# Mutating an antibody Fv against acyl carrier protein

Target, acyl carrier protein: MSIEERVKKIIVEQLGVKEEDVKPEASFVEDLGADSLDTVELVMALEEEFDIEIPDEEAEKITTVQSAIDYVQNNQ

Starting Fv, numbered sequentially along each chain: VH: QVQLQQSGAELVKPGASVKISCKASGYTSKFDVINWVKQRPGKGLEWIGQILIEVGVTNYNGKFKGKATLTADKSSSTAYMQFSSLTSEDSAVYFCARPPPGERRFFLYWGQGTTLTVSS VL: DIQMTQTTSSLSASLGDRVSISCRASQDVKEFLNWYQQKPDGTVKLLIHYATNLHSGVPSRFSGSGFGTDYSLTITNLEQEDIATYFCQQKFGEIMTFGAGTKLEIK

Here is the predicted structure of the unmutated complex.
Amino acid sequence: MSIEERVKKIIVEQLGVKEEDVKPEASFVEDLGADSLDTVELVMALEEEFDIEIPDEEAEKITTVQSAIDYVQNNQ
Amino acid sequence: QVQLQQSGAELVKPGASVKISCKASGYTSKFDVINWVKQRPGKGLEWIGQILIEVGVTNYNGKFKGKATLTADKSSSTAYMQFSSLTSEDSAVYFCARPPPGERRFFLYWGQGTTLTVSS
Amino acid sequence: DIQMTQTTSSLSASLGDRVSISCRASQDVKEFLNWYQQKPDGTVKLLIHYATNLHSGVPSRFSGSGFGTDYSLTITNLEQEDIATYFCQQKFGEIMTFGAGTKLEIK
């Protein structure tokens, strides 16, 4: 699976949303109804899947589907 | 499976502090989130807040911020809720609850409830 | 905060009846709407999640429906064990909220 597909799968699983709603521009909070713990858990799941560490400052910038994909792609 | 065991009933005076616990057993993961819910006699359910046990990150209903404090001990898989400056309005049954693994928006597992009575 | 309204606080029905309990959200909750049963002894159980998904082990006479702001729990062929209070709950965004509950009594 591509990095994009793996990130989207994690978002679906971690936020409990439909795949069809996981659009690149979708905001985790405003569009997908995530809370602050959901975003922490999402970051932790990305770190585990891709064997990376995401600093808190960078995690705060991961607010949309595309931003999560971009971060993982740029930090492999 | 998963069981949530809460501490026993508390009878306290106004102005006191109390701390109640919720111990999770069975399947656990680093994504375990414990939620707390208030139910006054004959009333509905009111969400207080949640805590991610692994790292201690919390999210509160603003109504309870300053009233309740959530903490956790990940080594024992135990969540705690501490109240300060108790009043008779805090008399209620308090539940801890959590989703099943892989879910986050509904609660499958519920503790037995802890009755808190604030009486002068 | 998203307000959840259950306009019926209690209802009384006969064994074998069909009842529906409504729940209205103050804004679209995108079907992140769940139903719980609280028995008289205080035990709380999940019935329905994501508006329509029946939880494993819950009798098929329970069903959920709705979208947007309007949701319903339907119970058919009422049985004595269905004496309980039923709560809806939403989880869209930061704050979870519950309806005030609908108490079901069987005549």

All structures and changes in binding were computed, and none was checked by experiment.

## 1. VH T58H

With VH T58H applied, predicted binding was about the same, so the starting design remained the incumbent. This CDR-H2 threonine had only grazed target S36 and L37, and histidine grazed L37 alone, suggesting a peripheral position.

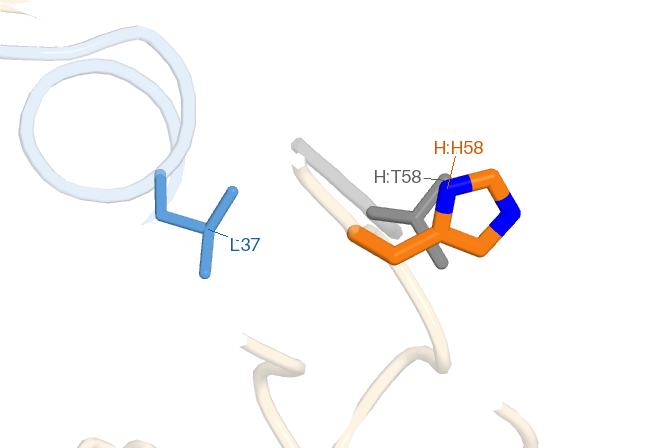
VH T58H beside target L37, with the old side chain gray, the new one orange and target residues blue. Each close-up shows one of several predicted models, with close polar atoms joined by dashes; a bond that most other predictions lack is treated as absent in the text.

## 2. VL F32I

The candidate bearing VL F32I was predicted to bind less tightly than the incumbent and was dropped. The CDR-L1 phenylalanine had brushed target G16, V17 and L32, whereas the shorter isoleucine made no lasting contact. Target K18 gained a salt bridge to VL E31 but lost its packing against VL Y50. The ring's reach may have helped seat this edge.

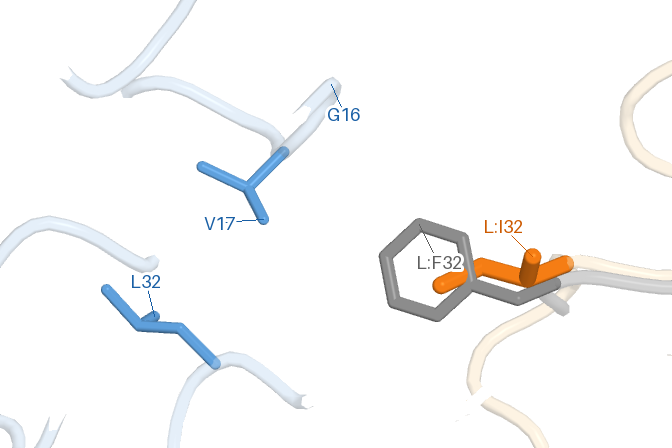
VL F32I with target G16, V17 and L32.

## 3. VH G102A

Modelling VH G102A suggested essentially unchanged binding, and the incumbent stayed. Glycine and alanine at this CDR-H3 position both just skimmed target E13, so the added methyl group apparently had little to act on.

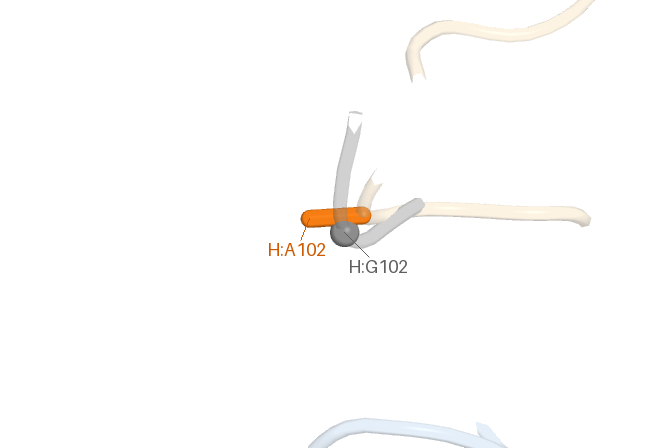
VH G102A, with no target residue near enough to draw.

## 4. VH F31H, VL F32V and VL K91Y

Per the model, VH F31H, VL F32V and VL K91Y together probably lowered affinity sharply, and none was kept. In CDR-H1, F31 had lain against target E41, M44 and A45 on a helix. Histidine kept only M44, while adding a hydrogen bond to target E48.

VL V32 lost touch with the target, and in CDR-L3, Y91 replaced lysine's salt bridge to target D35 with a hydrogen bond. VH K30, Q50 and R105 each lost a polar contact too. No single mutation could be blamed.

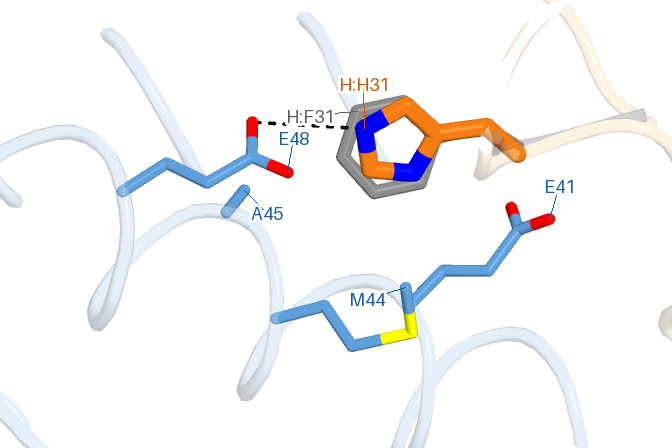
VH F31H with target E41, M44, A45 and E48.

## 5. VH F31N, VL F92R and VL G93D

With VH F31N, VL F92R and VL G93D applied, predicted binding fell steeply, and the incumbent stood. VH N31 packed only against target E41. In CDR-L3, F92 had rested on target L32 and G33, but arginine scarcely reached G33, and D93 lost glycine's backbone hydrogen bond to that residue. Removing two aromatic rings and that bond plausibly loosened two separate patches.

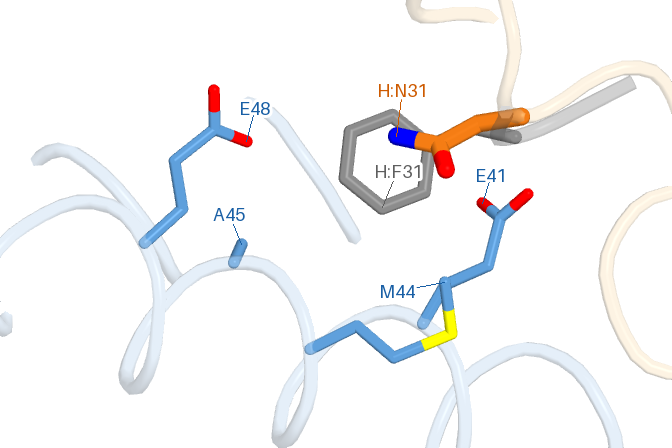
VH F31N with target E41, M44, A45 and E48.

## 6. VL F92W

The candidate bearing VL F92W was predicted to engage the target more tightly and became the incumbent. Tryptophan kept phenylalanine's packing on target L32 and G33 and extended it to D31. Its broader ring probably covered more of the surface where this short helix turns into a loop.

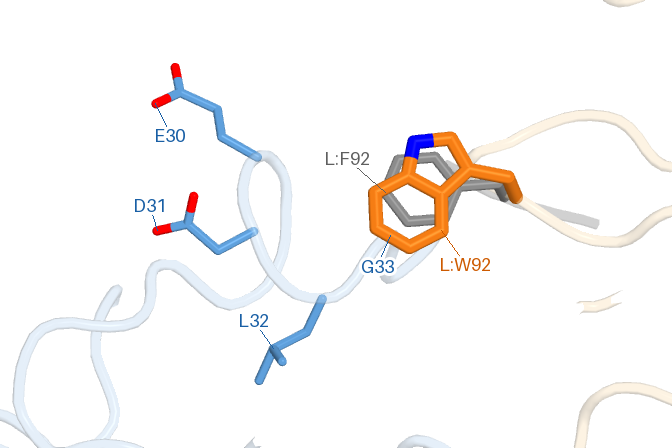
VL F92W with target E30, D31, L32 and G33.

## 7. VH V55R

Modelling VH V55R suggested little change in binding, so it was not adopted. In CDR-H2, valine had only grazed target M44, while arginine's longer side chain packed against it. Its charge formed no salt bridge, and the extra packing alone seemed insufficient.

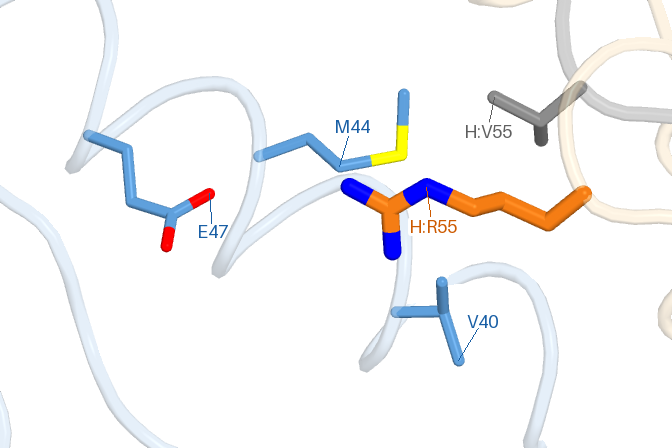
VH V55R with target V40, M44 and E47.

## 8. VH N59Y

Per the model, VH N59Y probably cut affinity severely, and it was discarded. The CDR-H2 asparagine had sat lightly against target D35, S36 and L37. Tyrosine packed on D35, and VL K91 gained a salt bridge to target D38.

However, VL W92 lost target D31, and VL G93 and E94 lost hydrogen bonds to the target backbone at G33 and S36. The ring may have pushed CDR-L3 out of place.

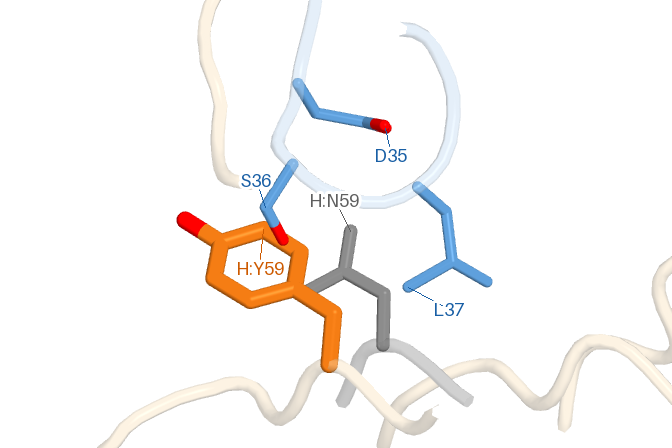
VH N59Y with target D35, S36 and L37.

## 9. VH F31N, VH I51V and VL W92S

With VH F31N, VH I51V and VL W92S applied, binding was expected to be much weaker, leaving the incumbent in place. VH N31 again packed only on target E41, and VH V51 skimmed target L37 just as isoleucine had. VL S92 gave up tryptophan's packing, and target G33 lost its hydrogen bonds to VH R105 and VL G93. The missing rings seemed the likeliest cause, though neither was isolated here.

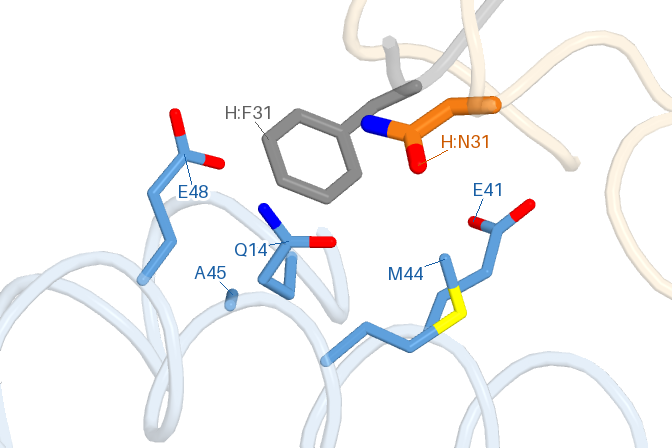
VH F31N with target Q14, E41, M44, A45 and E48.

## 10. VH K30R

The candidate bearing VH K30R was predicted to bind about as tightly as the incumbent, which was retained. The CDR-H1 lysine had formed a salt bridge with target E48, whereas arginine only brushed M44 and E48. That bridge therefore appeared to contribute little.

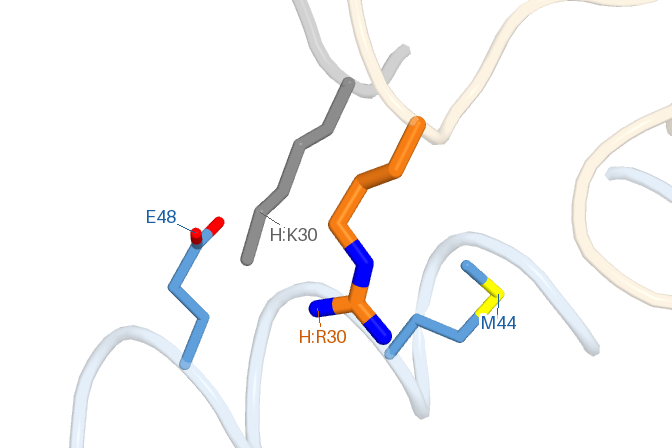
VH K30R with target M44 and E48.

## 11. VH E103N, VH R104S and VH R105I

Modelling VH E103N, R104S and R105I suggested far poorer binding, and the set was rejected. In CDR-H3, R104 had formed salt bridges with target D35, D38 and E41, while serine offered only hydrogen bonds to the last two. R105 had donated hydrogen bonds to the target backbone at L15, L32 and G33. Isoleucine's side chain cannot do this, and it packed on L15 and G16 instead.

VH N103 gained packing on target Q14, but removing two positive charges from so acidic a surface probably outweighed it.

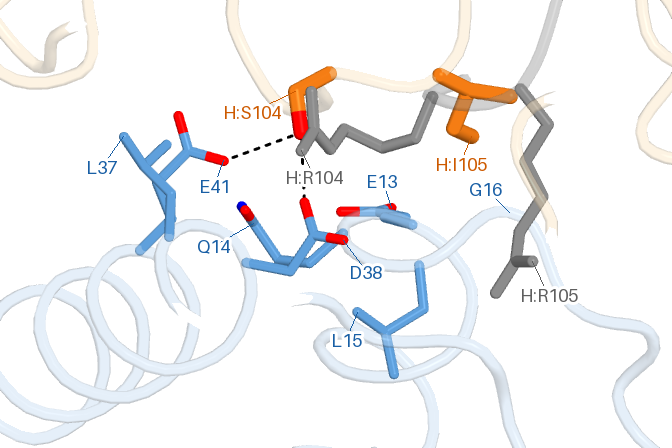
VH R104S and R105I with target residues including Q14, L15, D38 and E41.

## 12. VH I53P, VH V55R and VH P99I

Per the model, VH I53P, V55R and P99I together probably boosted affinity, and all three entered the incumbent. R55 packed on target M44 and this time formed a salt bridge with E47. VH L52 also gained packing on target V40, and VL K91 a salt bridge to target D38.

Neither position 53 in CDR-H2 nor 99 in CDR-H3 had steady target contact, before or after. Since V55R alone had been neutral, adding one proline and removing another may have reshaped the loops helpfully, but the credit belonged to the combination.

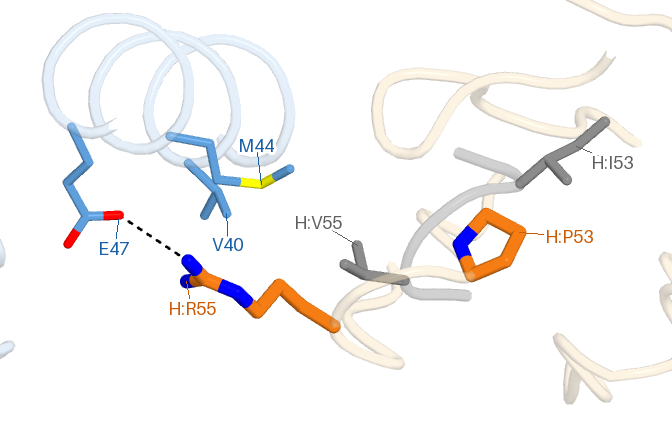
VH V55R and I53P with target V40, M44 and E47.

## 13. VL M96W

With VL M96W applied, predicted binding was enhanced, and this candidate became the incumbent. Neither methionine nor tryptophan at this CDR-L3 position made lasting target contact, and VL K91 lost its salt bridge to target D38. The contacts did not explain the gain.

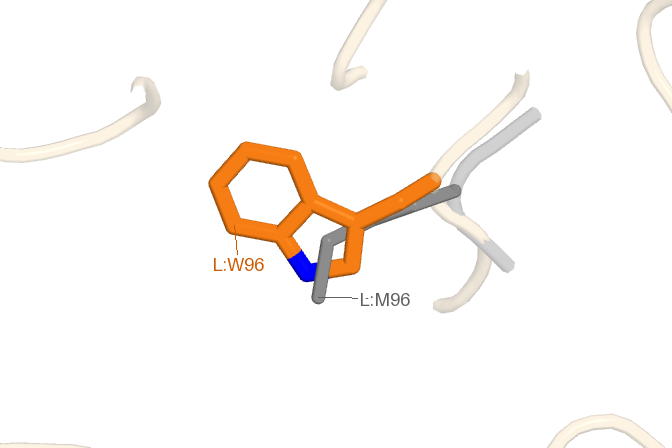
VL M96W, with no target residue near enough to draw.

## 14. VH F31G

The candidate bearing VH F31G was predicted to bind less tightly than the incumbent and was set aside. Phenylalanine had covered target E41, M44, A45 and E48, while glycine merely grazed E41. VH K30 also lost its bridge to E48. This mutation isolated position 31 and supported the idea that its ring helped hold the helix.

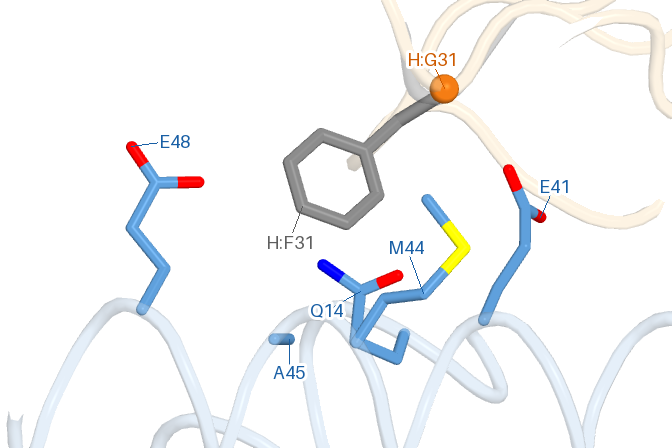
VH F31G with target Q14, E41, M44, A45 and E48.

## 15. VH V57L, VH N59S and VL E94M

Modelling VH V57L, VH N59S and VL E94M suggested much poorer binding, so the incumbent stayed. In CDR-H2, L57 kept valine's packing on target V40 but lost L37, and S59 remained a glancing contact. In CDR-L3, M94 removed a negative charge near target D35, but also glutamate's hydrogen bond to the target S36 backbone. VH R105 lost its bond to target G33. Any relief of repulsion apparently failed to offset these losses.

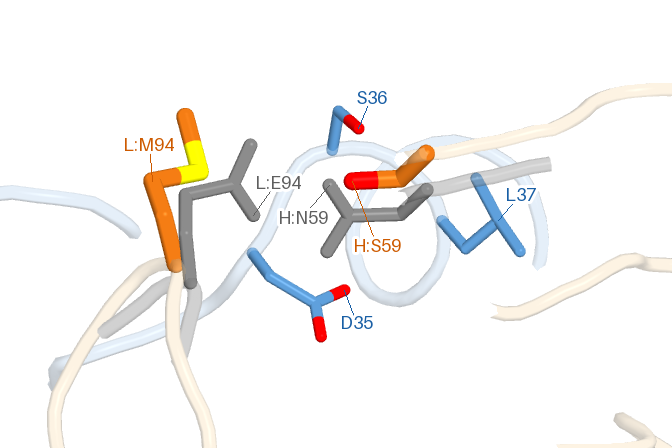
VL E94M and VH N59S with target D35, S36 and L37.

## 16. VH F31N, VH L52N and VL E94Q

Per the model, VH F31N, VH L52N and VL E94Q probably lowered affinity greatly, and none was carried forward. VH N31 had no steady target contact. VH N52 hydrogen-bonded to target E41 but gave up leucine's packing on L37 and V40. VL Q94 bonded to the target backbone at A34 instead of S36.

VH R55 switched from target E47 to E48, and VL G93 lost its bond to target G33. The new polar contacts seemed a poor exchange for hydrophobic packing.

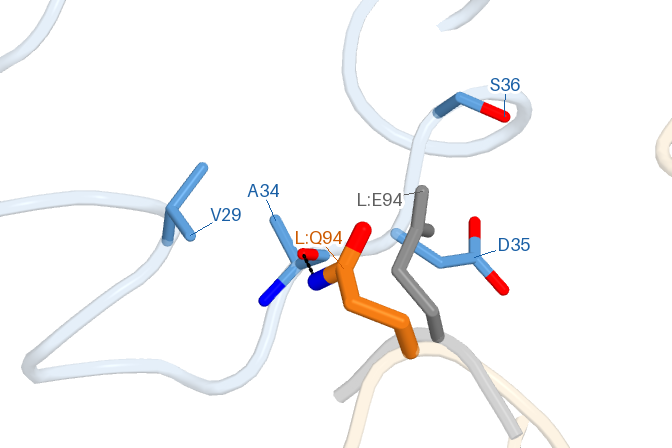
VL E94Q with target V29, A34, D35 and S36.

## The best design and what the predictions favored

The best design was candidate 13, carrying VH I53P, V55R and P99I with VL F92W and M96W. It was predicted to bind far better than the starting Fv, through a confidently modelled interface.

Final sequences: VH: QVQLQQSGAELVKPGASVKISCKASGYTSKFDVINWVKQRPGKGLEWIGQILPERGVTNYNGKFKGKATLTADKSSSTAYMQFSSLTSEDSAVYFCARIPPGERRFFLYWGQGTTLTVSS VL: DIQMTQTTSSLSASLGDRVSISCRASQDVKEFLNWYQQKPDGTVKLLIHYATNLHSGVPSRFSGSGFGTDYSLTITNLEQEDIATYFCQQKWGEIWTFGAGTKLEIK

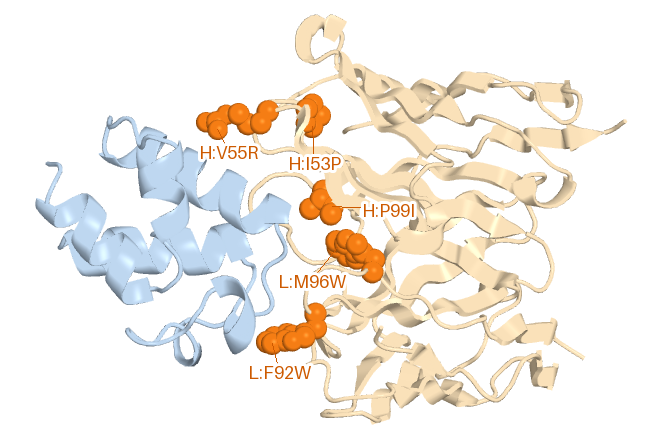
The final complex, with the target pale blue, the binder pale orange and the side chains that differ from the start as orange spheres.

The predictions favored aromatic rings at VH 31, against the target helix around M44, and at VL 32, beside target V17. At VL 92, over target D31 to G33, tryptophan did better than phenylalanine. Aliphatic VH V33, L52 and V57 covered target L37, the latter two also reaching V40. VL W96 helped for reasons that remained unclear.

Around this packing, the favored designs met the acidic target with positive side chains: VH R104 at E41, VL K91 at D35, and VH R55 at E47, the last helping only alongside VH P53 and I99. VH R105, VL G93 and VL E94 supplied hydrogen bonds to the target backbone.

The predictions argued against shrinking the rings or placing tyrosine at VH 59. On the weaker evidence of combined mutations, they also disfavored removing the CDR-H3 arginines, making VH L52 polar, or replacing VL K91, G93 or E94.